Scientist: The target is a STAS/SEC14 domain-containing protein from Plesiocystis pacifica: MEHRVDLEEGGILHIRVRGTLSPEDVTQIAARMREAFSGGDQRLVLMDQREAEPRFSREARKAIQREAPELVWDRGGLYGLTHFNRMISRVIVGLVGRSKETRFFDTEDEARAWLRAGMAPRDPP

The starting nanobody, numbered sequentially along its chain: QVQLQESGGGLVQPGGSLTLSCAASGYSIKDYIMGWFRQAPGKENEGVAAIGWTDDYTTYADSVKGRFTISRDNAKDTVYLRMNSLKPEDTAIYYCASLGVSFGSDDDDVYWGQGTQVTVSS

In silico complex, binder last:
Amino acid sequence: MEHRVDLEEGGILHIRVRGTLSPEDVTQIAARMREAFSGGDQRLVLMDQREAEPRFSREARKAIQREAPELVWDRGGLYGLTHFNRMISRVIVGLVGRSKETRFFDTEDEARAWLRAGMAPRDPP
Amino acid sequence: QVQLQESGGGLVQPGGSLTLSCAASGYSIKDYIMGWFRQAPGKENEGVAAIGWTDDYTTYADSVKGRFTISRDNAKDTVYLRMNSLKPEDTAIYYCASLGVSFGSDDDDVYWGQGTQVTVSS
Repeated sequence: MEHRVDLEEGGILHIRVRGTLSPEDVTQIAARMREAFSGGDQRLVLMDQREAEPRFSREARKAIQREAPELVWDRGGLYGLTHFNRMISRVIVGLVGRSKETRFFDTEDEARAWLRAGMAPRDPP
Repeated sequence: QVQLQESGGGLVQPGGSLTLSCAASGYSIKDYIMGWFRQAPGKENEGVAAIGWTDDYTTYADSVKGRFTISRDNAKDTVYLRMNSLKPEDTAIYYCASLGVSFGSDDDDVYWGQGTQVTVSS
């Protein structure tokens, strides 16, 4: 599988997309997000899109719409998209209902800084 | 064979309005993300607006938010860009593009129109 989904220590779900998302990939990512966020307070997603091709078959589009209730986060930072692919990804993020929770960055460091700035103040573990 | 044809460009004064149209032939646009892009002389191509499968899913470049509106008429296979409060910096060639996955396995087709010139000049 070219895509990877890893929950980091510290609570950021790191998603790396390579190429296009099949309908099955969408379903699997939604399931992994549900598992990762089942006990957490804040749902923070970092998406590495440097090798993504945000173009979809009709069946992948239907999968995105079907899984939209499970594709949820409080903050999603996407990085590495070309300007062209960023426009496509903004539409996709809108289709899952997450436009207000999602921002696009040129670099991983910028995205991570934004995710951390949104964390609620809390006592150290 | 997918073809996209833009129309509606022209010369307009600052503060004016234009509506661009992009007519598709050779496929139905209802299943695809459609977008408008522009290129000013000496600048890189810039995304202006995109619209998902329905009018409910739109996005805009920050420089045009509140002034431009993208819409689609799937029955006519046509996408529109209504441009209000035009500024000299909106001067560019505007291109319509089909941004979805084409039918066919590995095809990376992004279909572009020929472009239509918008000139905003006092």

Colleague: All structures and binding outcomes here are computational estimates, and none has been measured.

Scientist: In which direction do I51Y, G100A and V110I together push predicted binding?

Colleague: Downward, so the starting design remains the baseline. Binder I51 in CDR2 grazes target V91, while in CDR3, G100 grazes target R55 and V110 rests against target F84. Each substitution adds bulk, but the variant has no reliable pose, and none can be singled out.

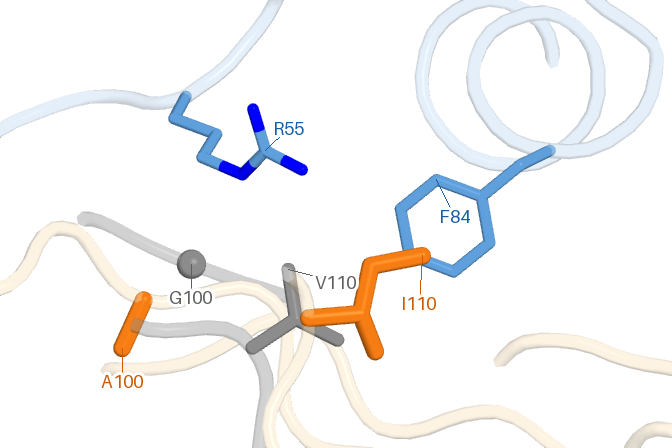
V110I and G100A near target R55 and F84, overlaid on the earlier pose, with old side chains gray, new ones orange and target residues blue. Throughout, dashed lines are the polar contacts of just the one model drawn; some don't hold up in repeat predictions, and the text doesn't count them.

Scientist: Is D108E in CDR3 a predicted gain or loss?

Colleague: Seemingly neither. The aspartate only brushes target R55, and the longer glutamate finds no lasting partner. Binder F37 also loses contact with target M87. The baseline stays.

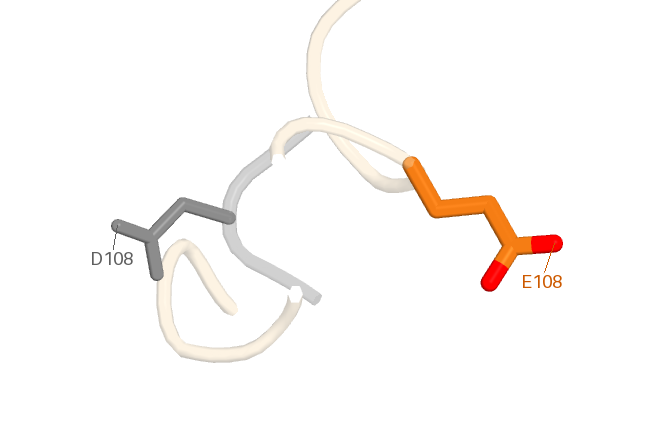
D108E, with the old binder overlaid on the new pose and no target residue close enough to draw.

Scientist: Is the Y57R variant expected to bind more tightly than the baseline?

Colleague: No, less tightly, so it is dropped. This CDR2 tyrosine lies against target V91 and G94, and with arginine no dependable pose emerges. A charged side chain probably suits that nonpolar patch poorly.

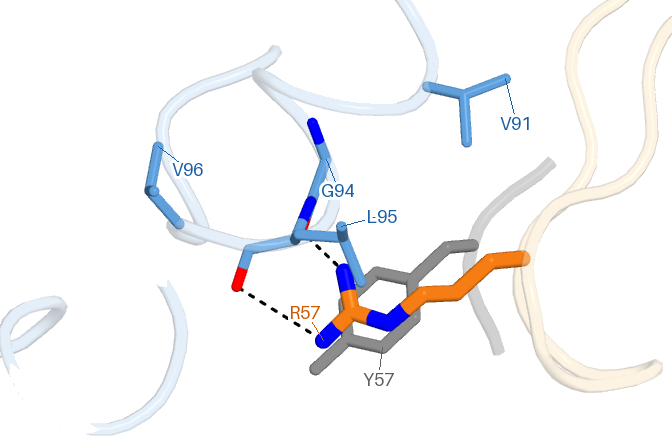
Y57R beside target V91, G94, L95 and V96.

Scientist: True or false: the variant with I33P, G52K and F103Y is predicted to outperform the baseline.

Colleague: False, it would underperform, and its placement is uncertain. In the baseline, CDR1's I33 packs against target V91, CDR2's G52 skims the same valine, and CDR3's F103 skims target R58. Proline could distort the loop or lysine crowd the valine, but their effects can't be separated.

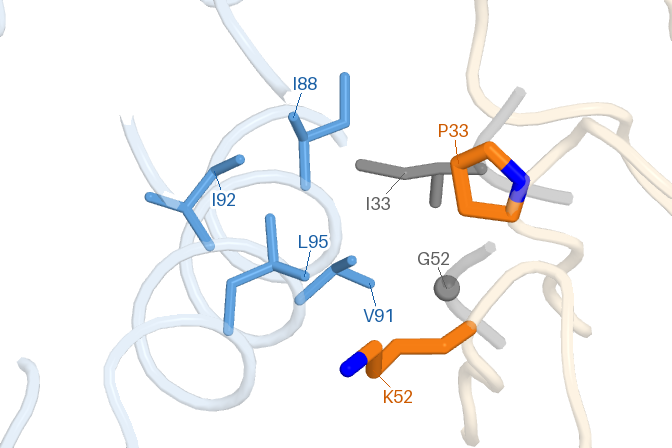
I33P and G52K with target I88, V91, I92 and L95.

Scientist: Would Y57L bind better or worse in the model?

Colleague: About the same, so tyrosine stays. Leucine trades target V91 and G94 for L95, which binder W53 stops touching. Another hydrophobic side chain appears acceptable here.

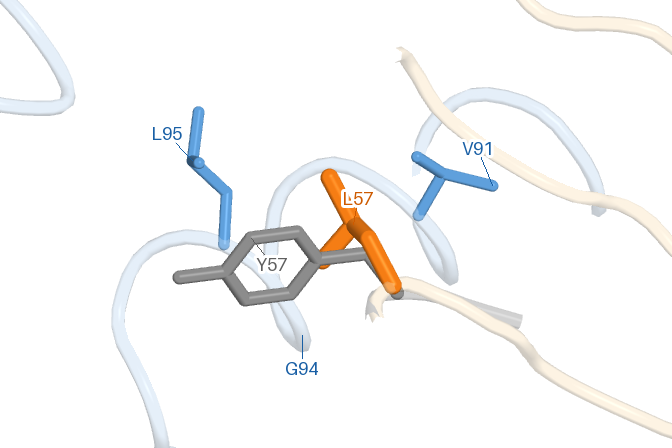
Y57L against target V91, G94 and L95.

Scientist: What does G52A do to predicted binding?

Colleague: It strengthens it, and this variant becomes the baseline. Where glycine hardly reaches target V91, alanine packs against target L95, plausibly filling a small hydrophobic gap with its methyl group. Elsewhere, binder D109 gains packing and a salt bridge with target R55, while binder D31 loses its bridge to target R61.

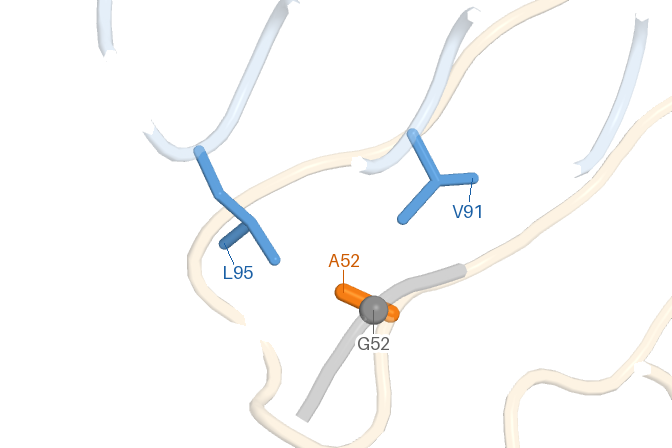
G52A next to target V91 and L95.

Scientist: Which way does S105V move computed binding?

Colleague: Nowhere, and it isn't kept. Neither serine nor valine at this CDR3 position holds a contact with the target. Binder D31 loses a backbone hydrogen bond to target R61, at no evident cost.

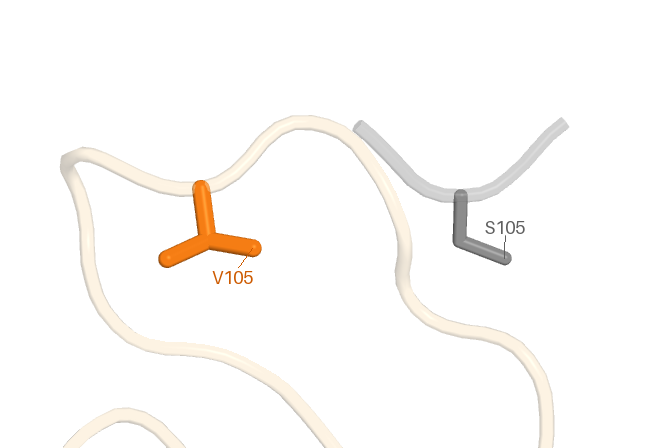
S105V, with the old binder overlaid on the new pose and no target residue within drawing range.

Scientist: Do W53R, Y57W and L99P add up to a predicted gain or loss?

Colleague: Seemingly a large loss, with no trustworthy pose, so the baseline stands. In CDR2, W53 packs against target R61, I92 and L95, while Y57 covers target V91, G94 and L95 and hydrogen-bonds to target S99. Binder L99 in CDR3 meets target F84 and I88. Disturbing so much hydrophobic packing at once may be the cause.

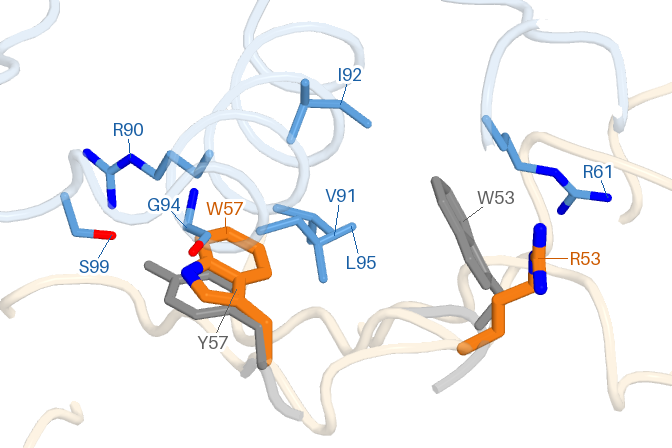
Y57W and W53R overlaid on the earlier pose, near target R61, V91, I92, L95 and S99.

Scientist: Does Y57F bind more tightly in the prediction?

Colleague: No, just as tightly, so tyrosine stays. Phenylalanine keeps the packing on target V91, G94 and L95 but lacks the hydroxyl for bonding to target S99. Binder V101 also loses target F56. The tie suggests that the hydrogen bond is dispensable.

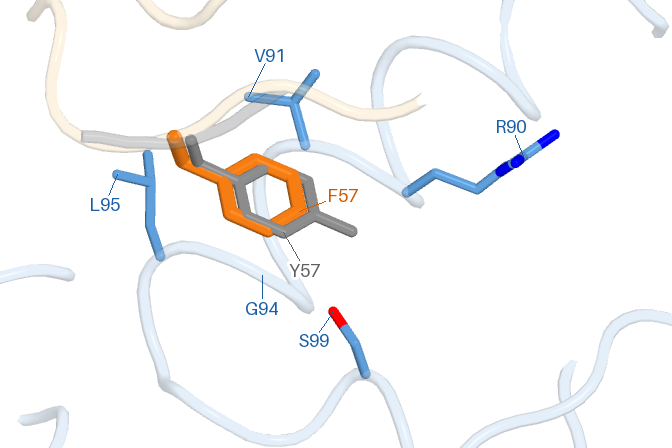
Y57F with target R90, V91, G94, L95 and S99.

Scientist: True or false: combining Y57L, L99I and S105A is expected to beat the baseline.

Colleague: False, it would fall short and is set aside. The variant replaces the ring over target V91, G94 and L95, reshapes the side chain meeting target F84 and I88, and alters a serine with no steady contact. It has no clear pose to explain the decline, and Y57L alone is neutral on the earlier baseline.

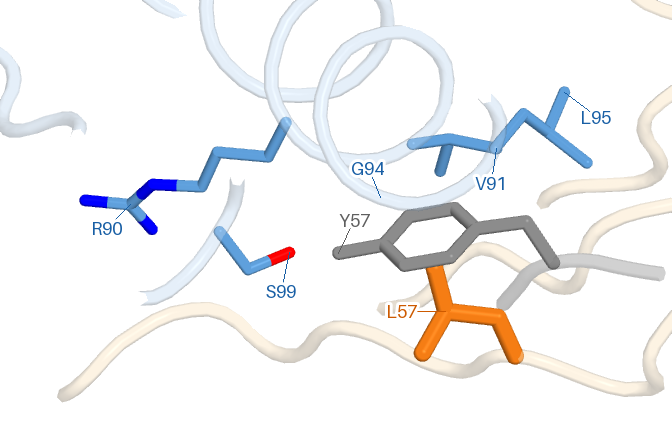
Y57L near target R90, V91, G94, L95 and S99.

Scientist: With V101W, D107Y and D109L, all in CDR3, is modelled binding better or worse?

Colleague: Neither, so the baseline holds. V101 touches target R55, F56 and S57, whereas tryptophan reaches F56, R61 and I92, and binder W53 loses I92. Tyrosine gives the previously unengaged binder position 107 a contact with target R55, but leucine at 109 gives up the packing and salt bridge there. Gains and losses may cancel.

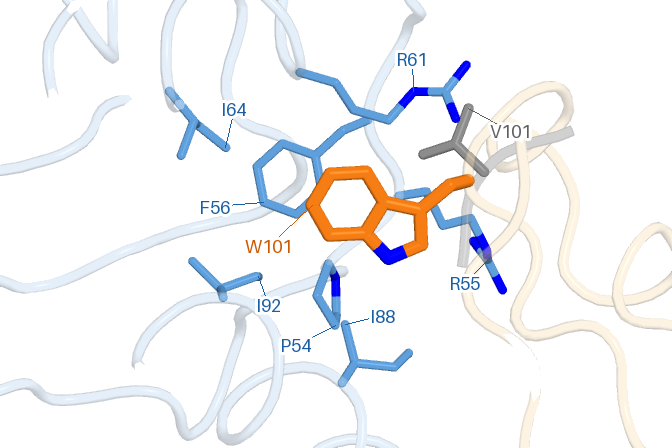
V101W among target residues including R55, F56, R61 and I92.

Scientist: What do D55G, L99I and F103P do to predicted binding?

Colleague: They strengthen it greatly, giving a new baseline with a shifted pose. Binder position 55 in CDR2 has no stable contact before or after. Isoleucine at binder 99 keeps target F84 and I88 and adds R61. F103 packs against target S57 and R58, whereas proline only grazes K62 and Q65.

Scientist: What else moves?

Colleague: Target R61 gains a backbone hydrogen bond from binder G100 and a salt bridge with binder D109, while losing binder W53 and D31. D31 also loses its bridge to target R58. Glycine and proline may reshape the loops, but no substitution earns the credit alone, and L99I also appears in a variant that fares worse.

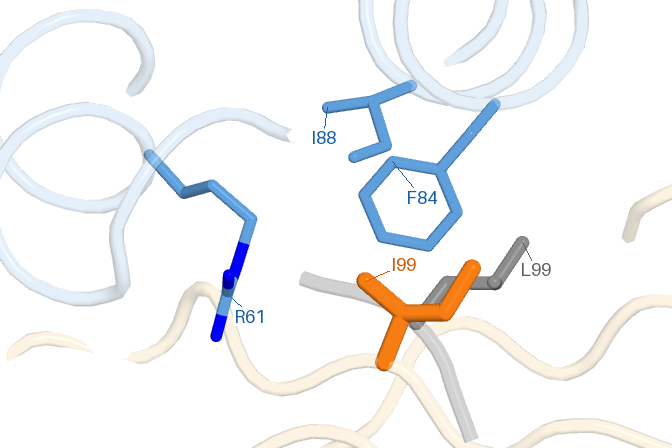
L99I with target R61, F84 and I88, the old binder overlaid on the new pose.

Scientist: Where does T59Q in CDR2 push predicted binding?

Colleague: Sharply downward, so threonine stays. Both residues pack against target R90, but the framework's W112 loses target F84. The longer glutamine may disturb how the binder sits, though the local contacts don't explain so large a drop.

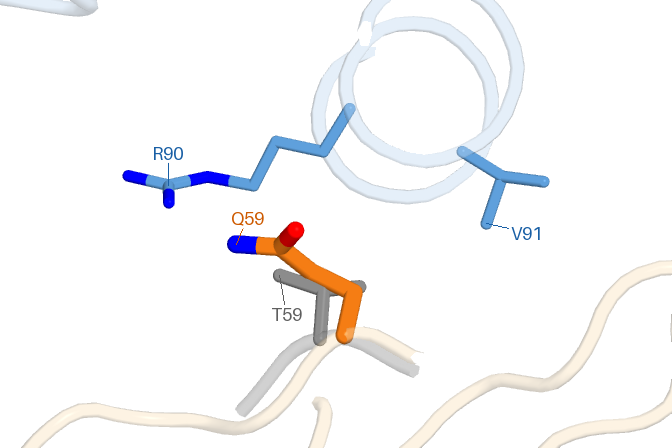
T59Q beside target R90 and V91.

Scientist: Is D109T a computed gain or loss?

Colleague: Seemingly a large loss, and it isn't kept. Neutral threonine cannot form the salt bridge to target R61. Binder D108 takes over that bridge and V110 picks up target R55, but framework F37 and W112 both lose target F84. Since D109L is tolerated in an earlier combination, the aspartate probably matters for this particular pose.

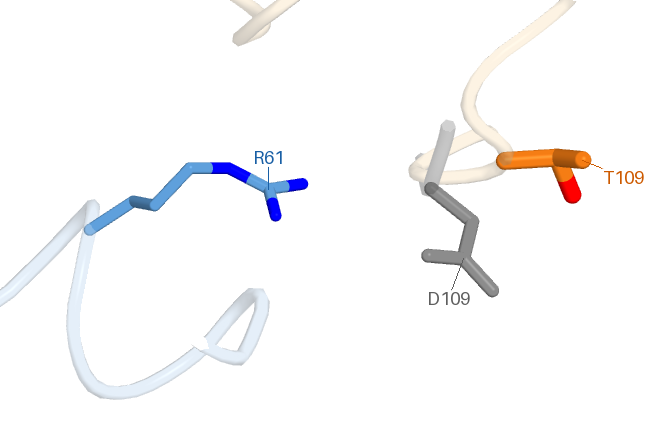
D109T near target R61.

Scientist: Is the D31N variant predicted to bind more tightly than the baseline?

Colleague: Yes, more tightly, and it is kept. In this pose, neither aspartate nor asparagine at this CDR1 position keeps a hold on the target. The substitution removes a negative charge, but the contacts don't explain the gain.

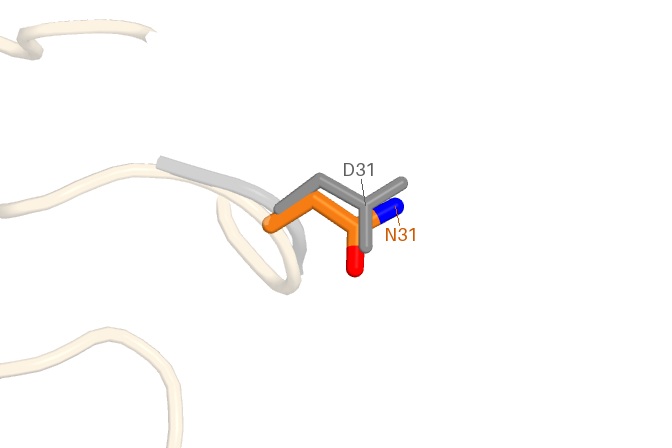
D31N, with no target residue near enough to draw.

Scientist: Which design comes out best overall?

Colleague: That one, which carries D31N, G52A, D55G, L99I and F103P: QVQLQESGGGLVQPGGSLTLSCAASGYSIKNYIMGWFRQAPGKENEGVAAIAWTGDYTTYADSVKGRFTISRDNAKDTVYLRMNSLKPEDTAIYYCASIGVSPGSDDDDVYWGQGTQVTVSS

It is predicted to bind far better than the start, with moderate confidence in its interface.

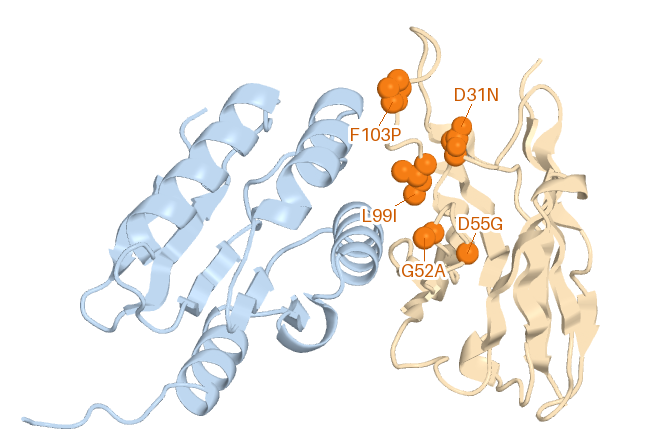
The final complex, with the target pale blue, the binder pale orange and side chains differing from the start as orange spheres.

Scientist: So what does this target want from a binder?

Colleague: The predictions favor hydrophobic cover for its helical surface. Binder F37, I99, V110 and W112 gather around target F84, with I99 also reaching I88, and binder I33 meets target V91. Target L95 takes a small alanine at binder 52, tryptophan at 53 and a largely nonpolar residue at 57, where tyrosine, phenylalanine and, on the earlier baseline, leucine perform alike.

Among the polar contacts, they favor threonine at binder 59 against target R90, backbone hydrogen bonds to target R61, H83 and R90, and aspartate at binder 109, although its salt bridge to R61 isn't evident in the final model. They disfavor arginine at binder 57, glutamine at 59, threonine at 109 and, by inference, changes that pull the framework's aromatic rings away from target F84.